# Nanobody design against a putative Se/S carrier protein-like domain

This site asks a binder to cover exposed nonpolar side chains while also satisfying the backbone polar groups and positive charges beside them. It spans a helix, strands and loops of a putative Se/S carrier protein-like domain-containing protein from Eubacteriales. None of these nanobodies has been made or assayed, so structures and outcomes alike are predictions.

Target sequence: MVDNMEYIITFKNTNWAIKSEHYLLEENLQVKVMPLPTQISAGCGICLRIPATEIQTALDILSAKEVEDVGLYTRVEKDRGYSYGEVTDR

Starting nanobody: QVQLVESGGGLVQAGGSLRLSCAASESTSSIYIMGWFRQAPGPEREFVATINWSDGSTYYRNSVKGRFTISRDNAKNTVYLQMNNMKPEDTAVYYCAAYVYVPGYSDDLALYWGQGTQVTVSS

Residues are numbered sequentially along each chain, without an antibody numbering scheme. Each variant is made from and compared with the reference, meaning the best design so far, initially the starting nanobody. All mutations are in the binder.

## 1. Leu109 to Ala

Leu109, in CDR3, lies against target Val33, Met34 and Pro35, and its backbone hydrogen-bonds to that of Val33. With Ala here, the nanobody is predicted to bind far worse. The variant cannot be placed reliably on the target; a methyl group is probably too small to cover this strand.

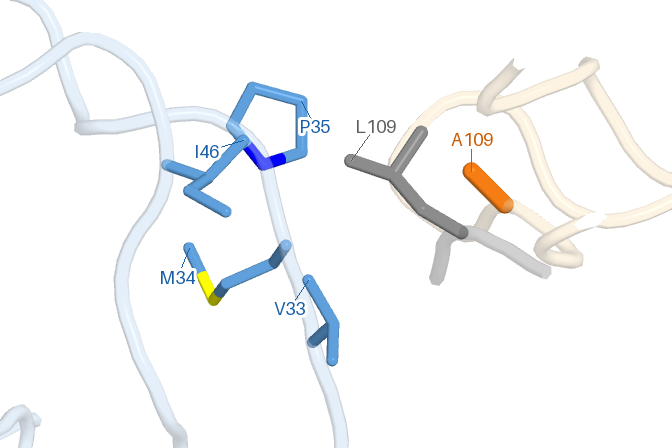
Leu109 (gray) to Ala (orange), overlaid on the reference pose, with target Val33, Met34, Pro35 and Ile46 in blue. The close-ups each come from a single predicted structure, whose polar contacts are dashed; the discussion ignores those that don't recur across predictions.

## 2. Leu109 to Phe

Phe puts an aromatic ring where Leu109 meets the target strand from Val33 to Pro35. The mutation is expected to hurt badly. No dependable complex emerges, perhaps because the rigid ring is too bulky to let the backbones pair.

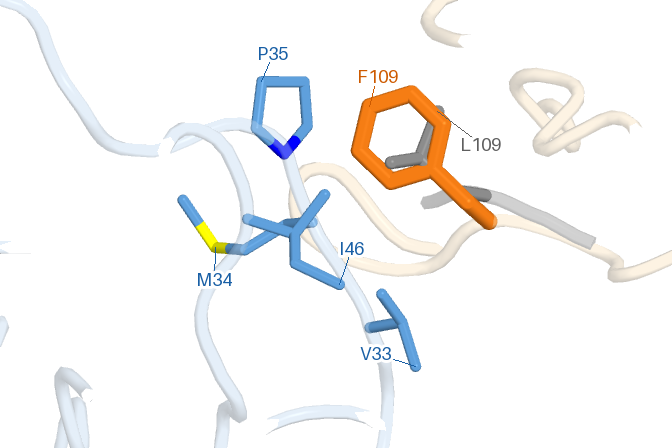
Leu109 to Phe, overlaid on the reference pose beside target Val33, Met34 and Pro35.

## 3. Tyr101 to Met

Tyr101 in CDR3 rests on target Pro35. A variant with flexible Met in its place is predicted to bind worse. Met still reaches Pro35, so the contacts alone do not explain the loss, although aromatic rings generally stack well against proline.

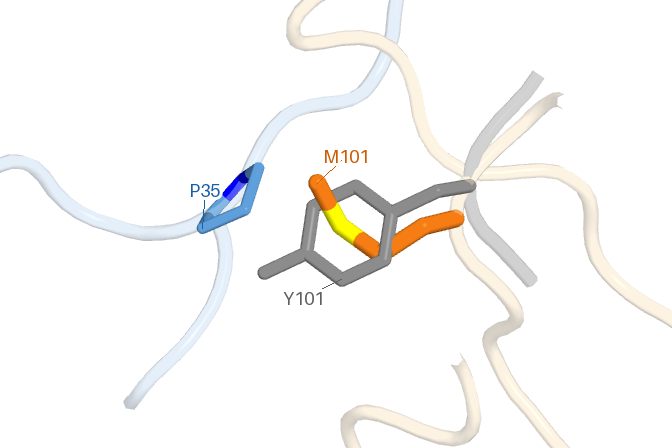
Tyr101 to Met, next to target Pro35.

## 4. Leu109 to Val

Val keeps position 109 aliphatic but shortens the side chain that touches target Val33, Met34 and Pro35. Predicted binding is much worse, and the binding geometry becomes uncertain. Val branches at the beta carbon, which may crowd the paired backbones while falling short of the surface Leu covers.

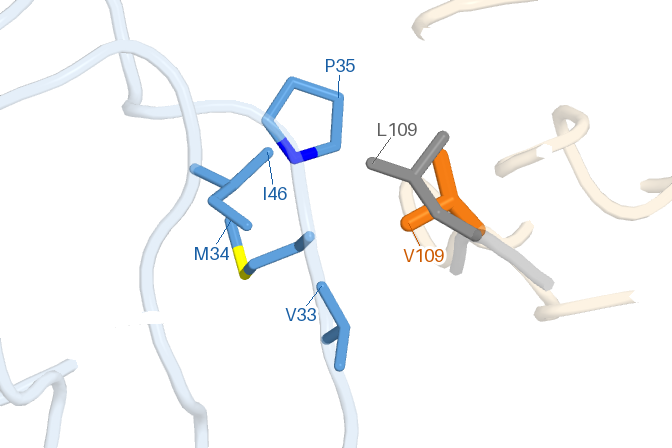
Leu109 to Val, with target Val33, Met34, Pro35 and Ile46.

## 5. Tyr32 to Met

In CDR1, Tyr32 sits against target Pro35, Gly45 and Ile46 and hydrogen-bonds to the Gly45 backbone. Replacing it with Met is expected to hurt greatly. The model offers no trustworthy contacts, but a flexible chain plausibly fills this space less well than a flat ring.

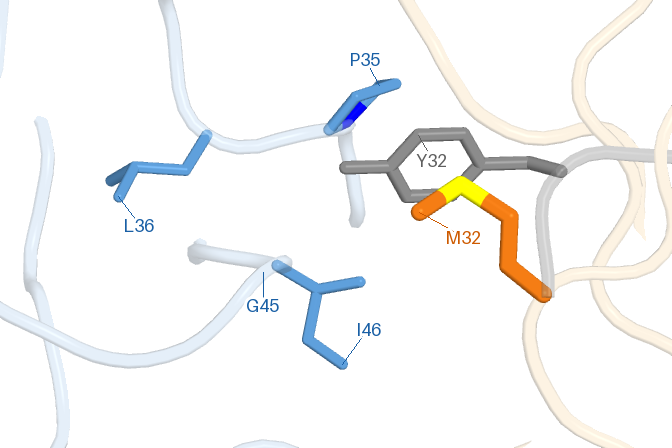
Tyr32 to Met, among target Pro35, Leu36, Gly45 and Ile46.

## 6. Ile33 to Glu

The binder's Ile33, also in CDR1, only grazes target Ile46. With negatively charged Glu there, the variant is predicted to bind about as well as the reference, and it is not kept. Glu brushes target Thr14 and Ile46, suggesting a peripheral position where a charge can stay solvated.

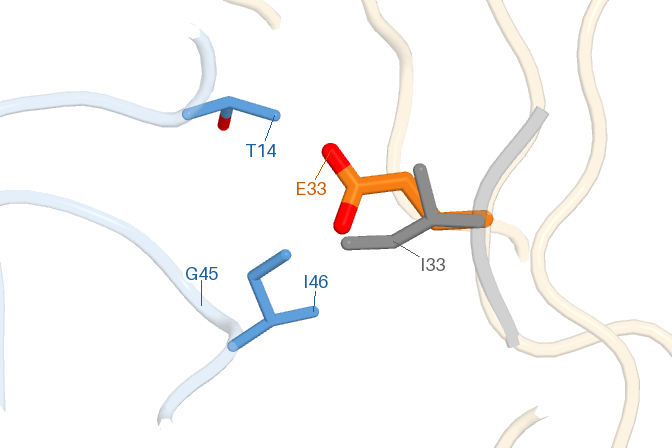
Ile33 to Glu, near target Thr14, Gly45 and Ile46.

## 7. Tyr32 to Ala

Ala removes the ring and hydroxyl with which Tyr32 engages target Pro35, Gly45 and Ile46. This variant is predicted to bind worse. Ala keeps only a faint contact with Pro35. Elsewhere, binder Phe47 gains a backbone hydrogen bond to target Asn15, and binder Tyr59 settles against target Cys44 and Gly45, which may partly offset the missing ring.

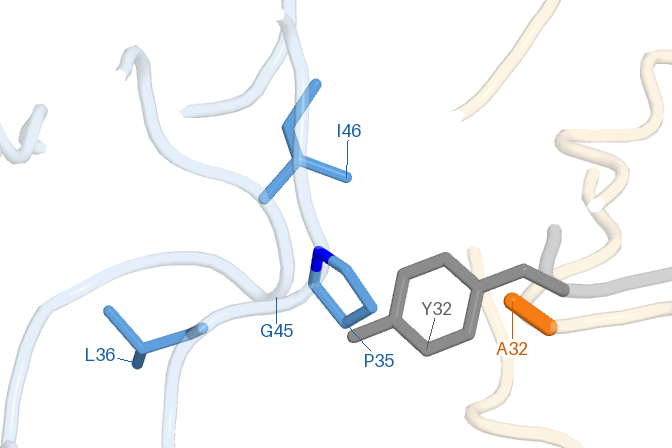
Tyr32 to Ala, with target Pro35, Gly45 and Ile46.

## 8. Leu109 to Ile

Ile matches Leu109 in size and hydrophobicity, offering target Val33, Met34 and Pro35 the same atoms in another arrangement. The swap is expected to hurt severely, and it leaves the nanobody without a well-defined placement. The likely inference is that shape, including where the chain branches, matters here.

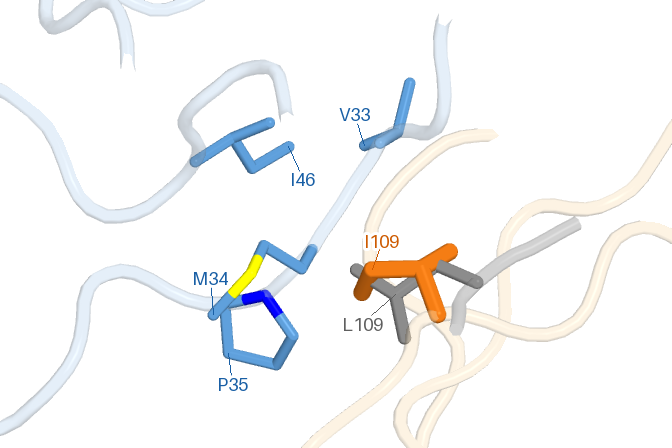
Leu109 to Ile, facing target Val33, Met34 and Pro35.

## 9. Tyr32 to Asp

Asp brings a short, charged side chain to the spot where Tyr32 covers target Pro35, Gly45 and Ile46. The prediction is for far worse binding, with no credible arrangement of the complex. A carboxylate would probably shed water here without finding a positive partner.

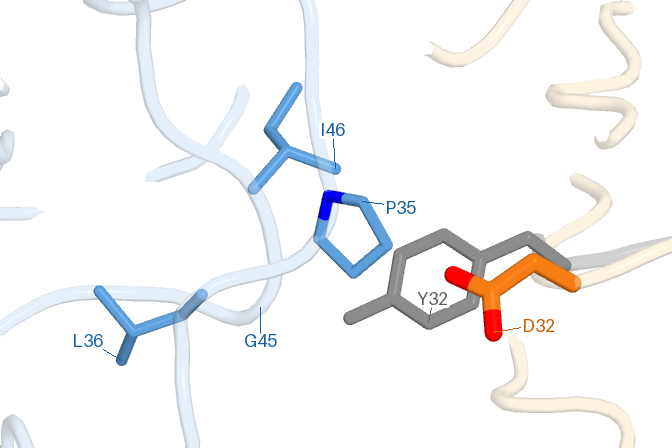
Tyr32 to Asp, beside target Pro35, Gly45 and Ile46.

## 10. Tyr32 to Leu

This mutation trades the Tyr32 ring, which lies on target Pro35, Gly45 and Ile46, for branched, nonpolar Leu. The variant is predicted to bind much worse. Its position on the target is unresolved, and hydrophobic bulk alone appears insufficient for this patch.

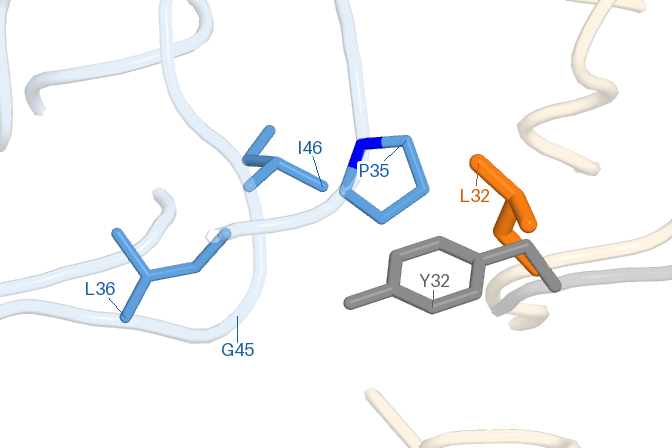
Tyr32 to Leu, overlaid on the reference pose near target Pro35, Gly45 and Ile46.

## 11. Tyr32 to Phe

Phe removes just the hydroxyl from Tyr32, a residue that both touches and hydrogen-bonds to target Gly45. The mutation is expected to make little difference, and the reference keeps Tyr. Phe retains the contacts with target Pro35, Gly45 and Ile46 without the hydrogen bond, implying that the ring supplies most of this residue's contribution.

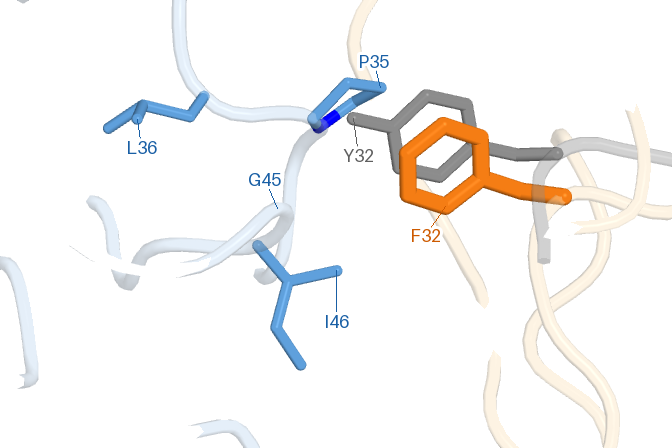
Tyr32 to Phe, with target Pro35, Leu36, Gly45 and Ile46.

## 12. Tyr99 to Glu

Tyr99 in CDR3 nestles among target Ile18, Val33 and Ile46, where the helix meets the strands. Changing it to Glu is expected to hurt a great deal. No reliable binding mode remains, probably because the change both removes a ring and presses a charge against hydrocarbon.

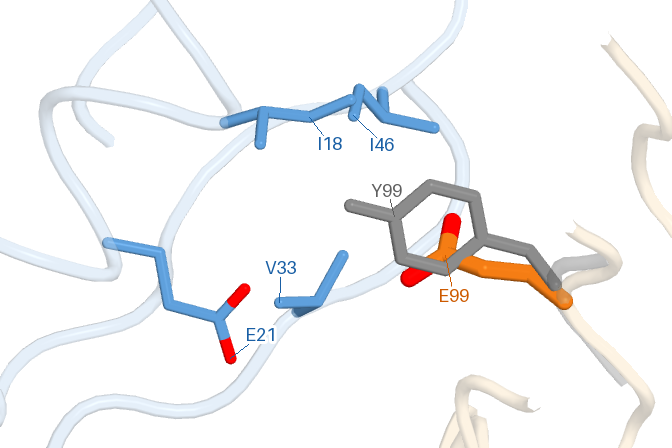
Tyr99 to Glu, overlaid on the reference pose with target Ile18, Glu21, Val33 and Ile46.

## 13. Ile33 to Phe

Phe enlarges the binder's Ile33, whose contact with target Ile46 is slight. The resulting nanobody is predicted to bind worse. The ring makes fuller contact with target Gly45 and Ile46, which does not account for the decline. It may crowd a surface that binder Tyr32 already occupies.

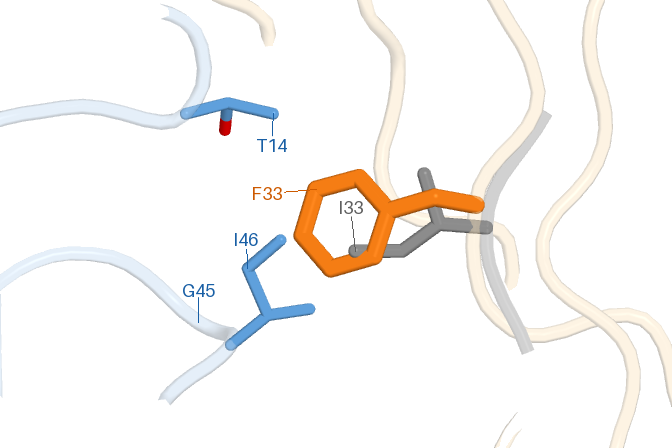
Ile33 to Phe, near target Thr14, Gly45 and Ile46.

## 14. Asp108 to Thr

Asp108 in CDR3 forms a salt bridge with target Arg49, and Thr replaces its charge with a hydroxyl and a methyl group. This variant is predicted to bind better and becomes the reference, so Thr108 is carried forward.

Thr hydrogen-bonds to Arg49 and leans on target Lys32. The binder's neighboring Asp107 also gains a salt bridge and a backbone hydrogen bond to Arg49. Removing one of the adjacent negative charges may let the other engage the arginine more effectively.

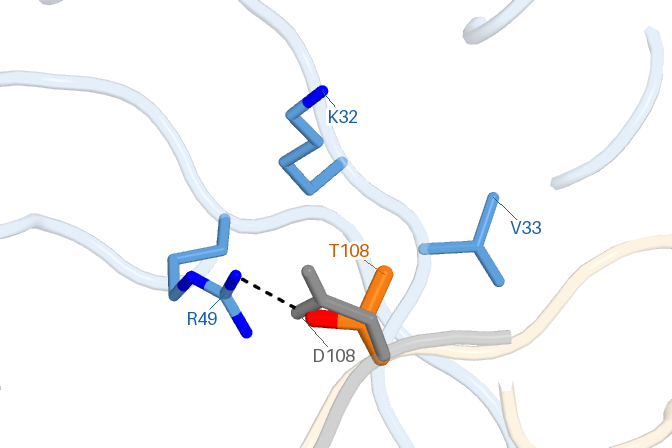
Asp108 to Thr, with target Lys32, Val33 and Arg49.

## 15. Asp107 to Thr

In the new reference, Asp107 forms salt bridges with target Arg49 and Arg75, makes a backbone hydrogen bond to Arg49 and touches target Met34. Thr at this position is expected to hurt sharply. The complex is no longer modelled with confidence, plausibly because neither 107 nor 108 now offers the arginines a negative charge.

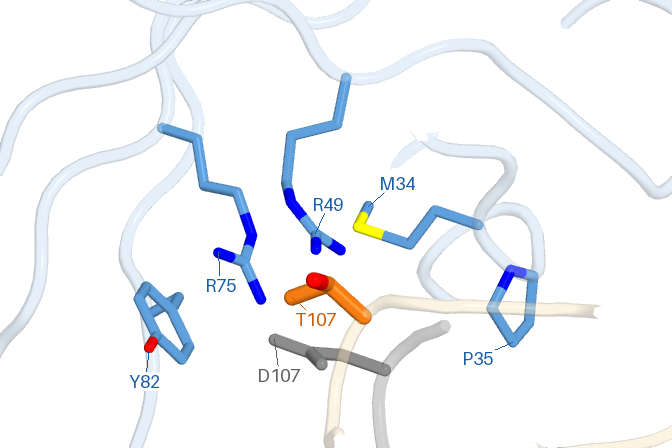
Asp107 to Thr, overlaid on the reference pose beside target Met34, Arg49 and Arg75.

## 16. Tyr32 to Ile

Tyr32 still lies across target Pro35, Gly45 and Ile46 in the reference. With beta-branched Ile instead, binding is predicted to be far worse. No convincing placement results, consistent with an aliphatic side chain being unable to mimic an aromatic face.

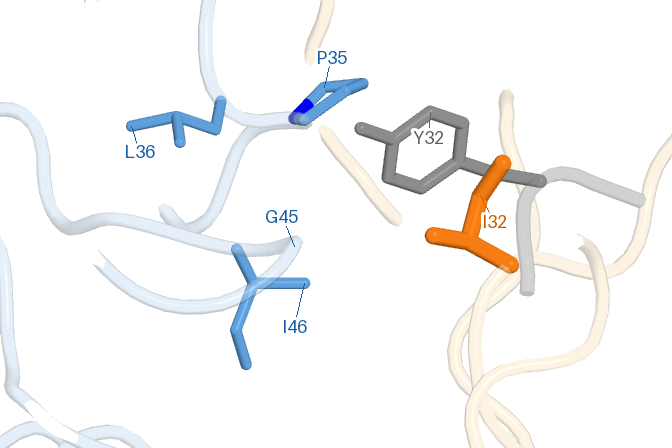
Tyr32 to Ile, among target Pro35, Gly45 and Ile46.

## 17. Asp107 to Tyr

Tyr puts a large, neutral ring where Asp107 pairs with target Arg49 and Arg75. The variant is predicted to bind worse. The nanobody shifts on the target, keeping the backbone hydrogen bond to Arg49 but losing this residue's salt bridges and its contact with target Met34. The ring meets target Tyr82, which may recover part of what the charge provided.

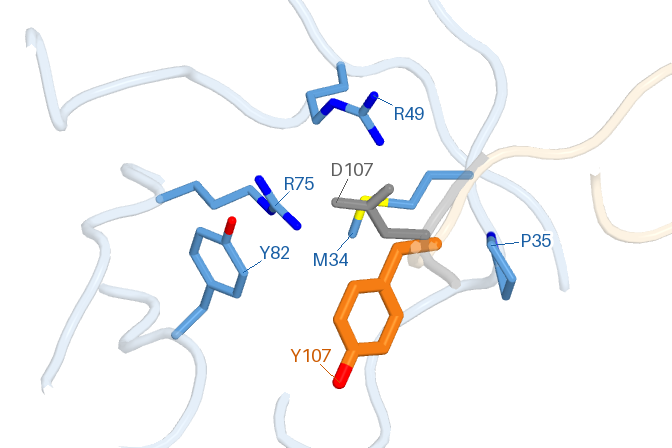
Asp107 to Tyr, with target Met34, Arg49, Arg75 and Tyr82.

## 18. Tyr32 to Thr

Thr carries a hydroxyl on a much shorter side chain than Tyr32, which reaches target Pro35, Gly45 and Ile46. The mutation is expected to hurt heavily. Thr makes no persistent contact with the target, and binder Asp107 leaves target Met34, although binder Thr50 now touches target Thr14. Thr seems too short to stand in for the ring.

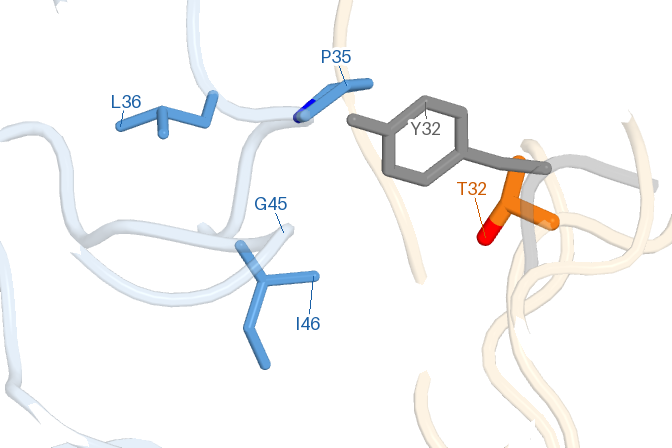
Tyr32 to Thr, shown with target Pro35, Gly45 and Ile46.

## 19. Tyr99 to Trp

Trp widens the aromatic surface that Tyr99 presents to target Ile18, Val33 and Ile46. The change is expected to help, and this variant becomes the reference. Trp contacts Ile18 and Ile46 but no longer Val33, while binder Phe47 gains a backbone hydrogen bond to target Asn15. The indole may fit the isoleucines better and seat the framework more favorably against the helix.

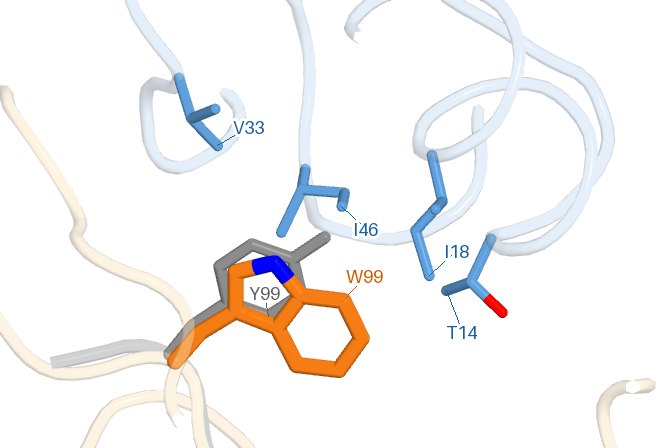
Tyr99 to Trp, with target Thr14, Ile18, Val33 and Ile46.

## The final design

The best design overall combines Asp108 to Thr with Tyr99 to Trp. It is predicted to bind far better than the starting nanobody, although confidence in its modelled interface is only moderate.

Final nanobody: QVQLVESGGGLVQAGGSLRLSCAASESTSSIYIMGWFRQAPGPEREFVATINWSDGSTYYRNSVKGRFTISRDNAKNTVYLQMNNMKPEDTAVYYCAAWVYVPGYSDTLALYWGQGTQVTVSS

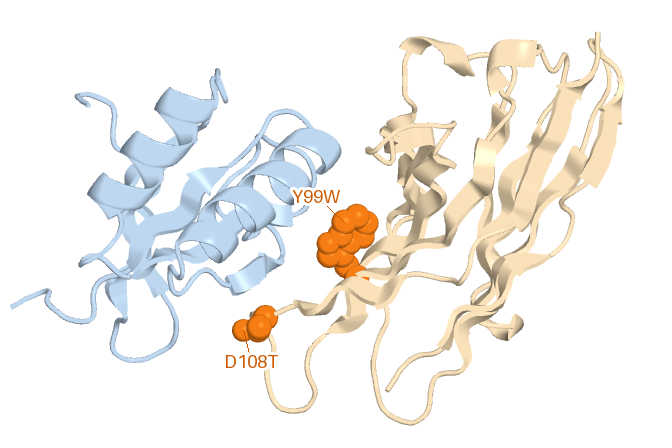
The final complex, with the target pale blue, the binder pale orange and the side chains of Trp99 and Thr108 as orange spheres.

## What this target wants from a binder

The predictions favor closely fitted nonpolar side chains at binder positions 32, 99 and 109. Position 32 needs an aromatic ring over target Pro35, Gly45 and Ile46, with Tyr and Phe about equal. At 99, Trp is preferred to Tyr against target Ile18 and Ile46. At 109, where the backbone pairs with target Val33, no tested replacement approaches Leu, even its isomer Ile. Tyr also does better than Met at 101, on target Pro35.

Facing the target's arginines, the favored pattern is Asp at 107 with neutral, hydrogen-bonding Thr at 108. Binder Phe37, Glu44, Phe47 and Leu111 contact the target helix, but no variant tests their importance.

The predictions argue against acidic residues at 32 or 99, nonaromatic residues at 32, reshaping Leu109 and removing the charge at 107. Binder position 33 tolerates Glu but fares worse with Phe, so added contact does not by itself mean better predicted binding.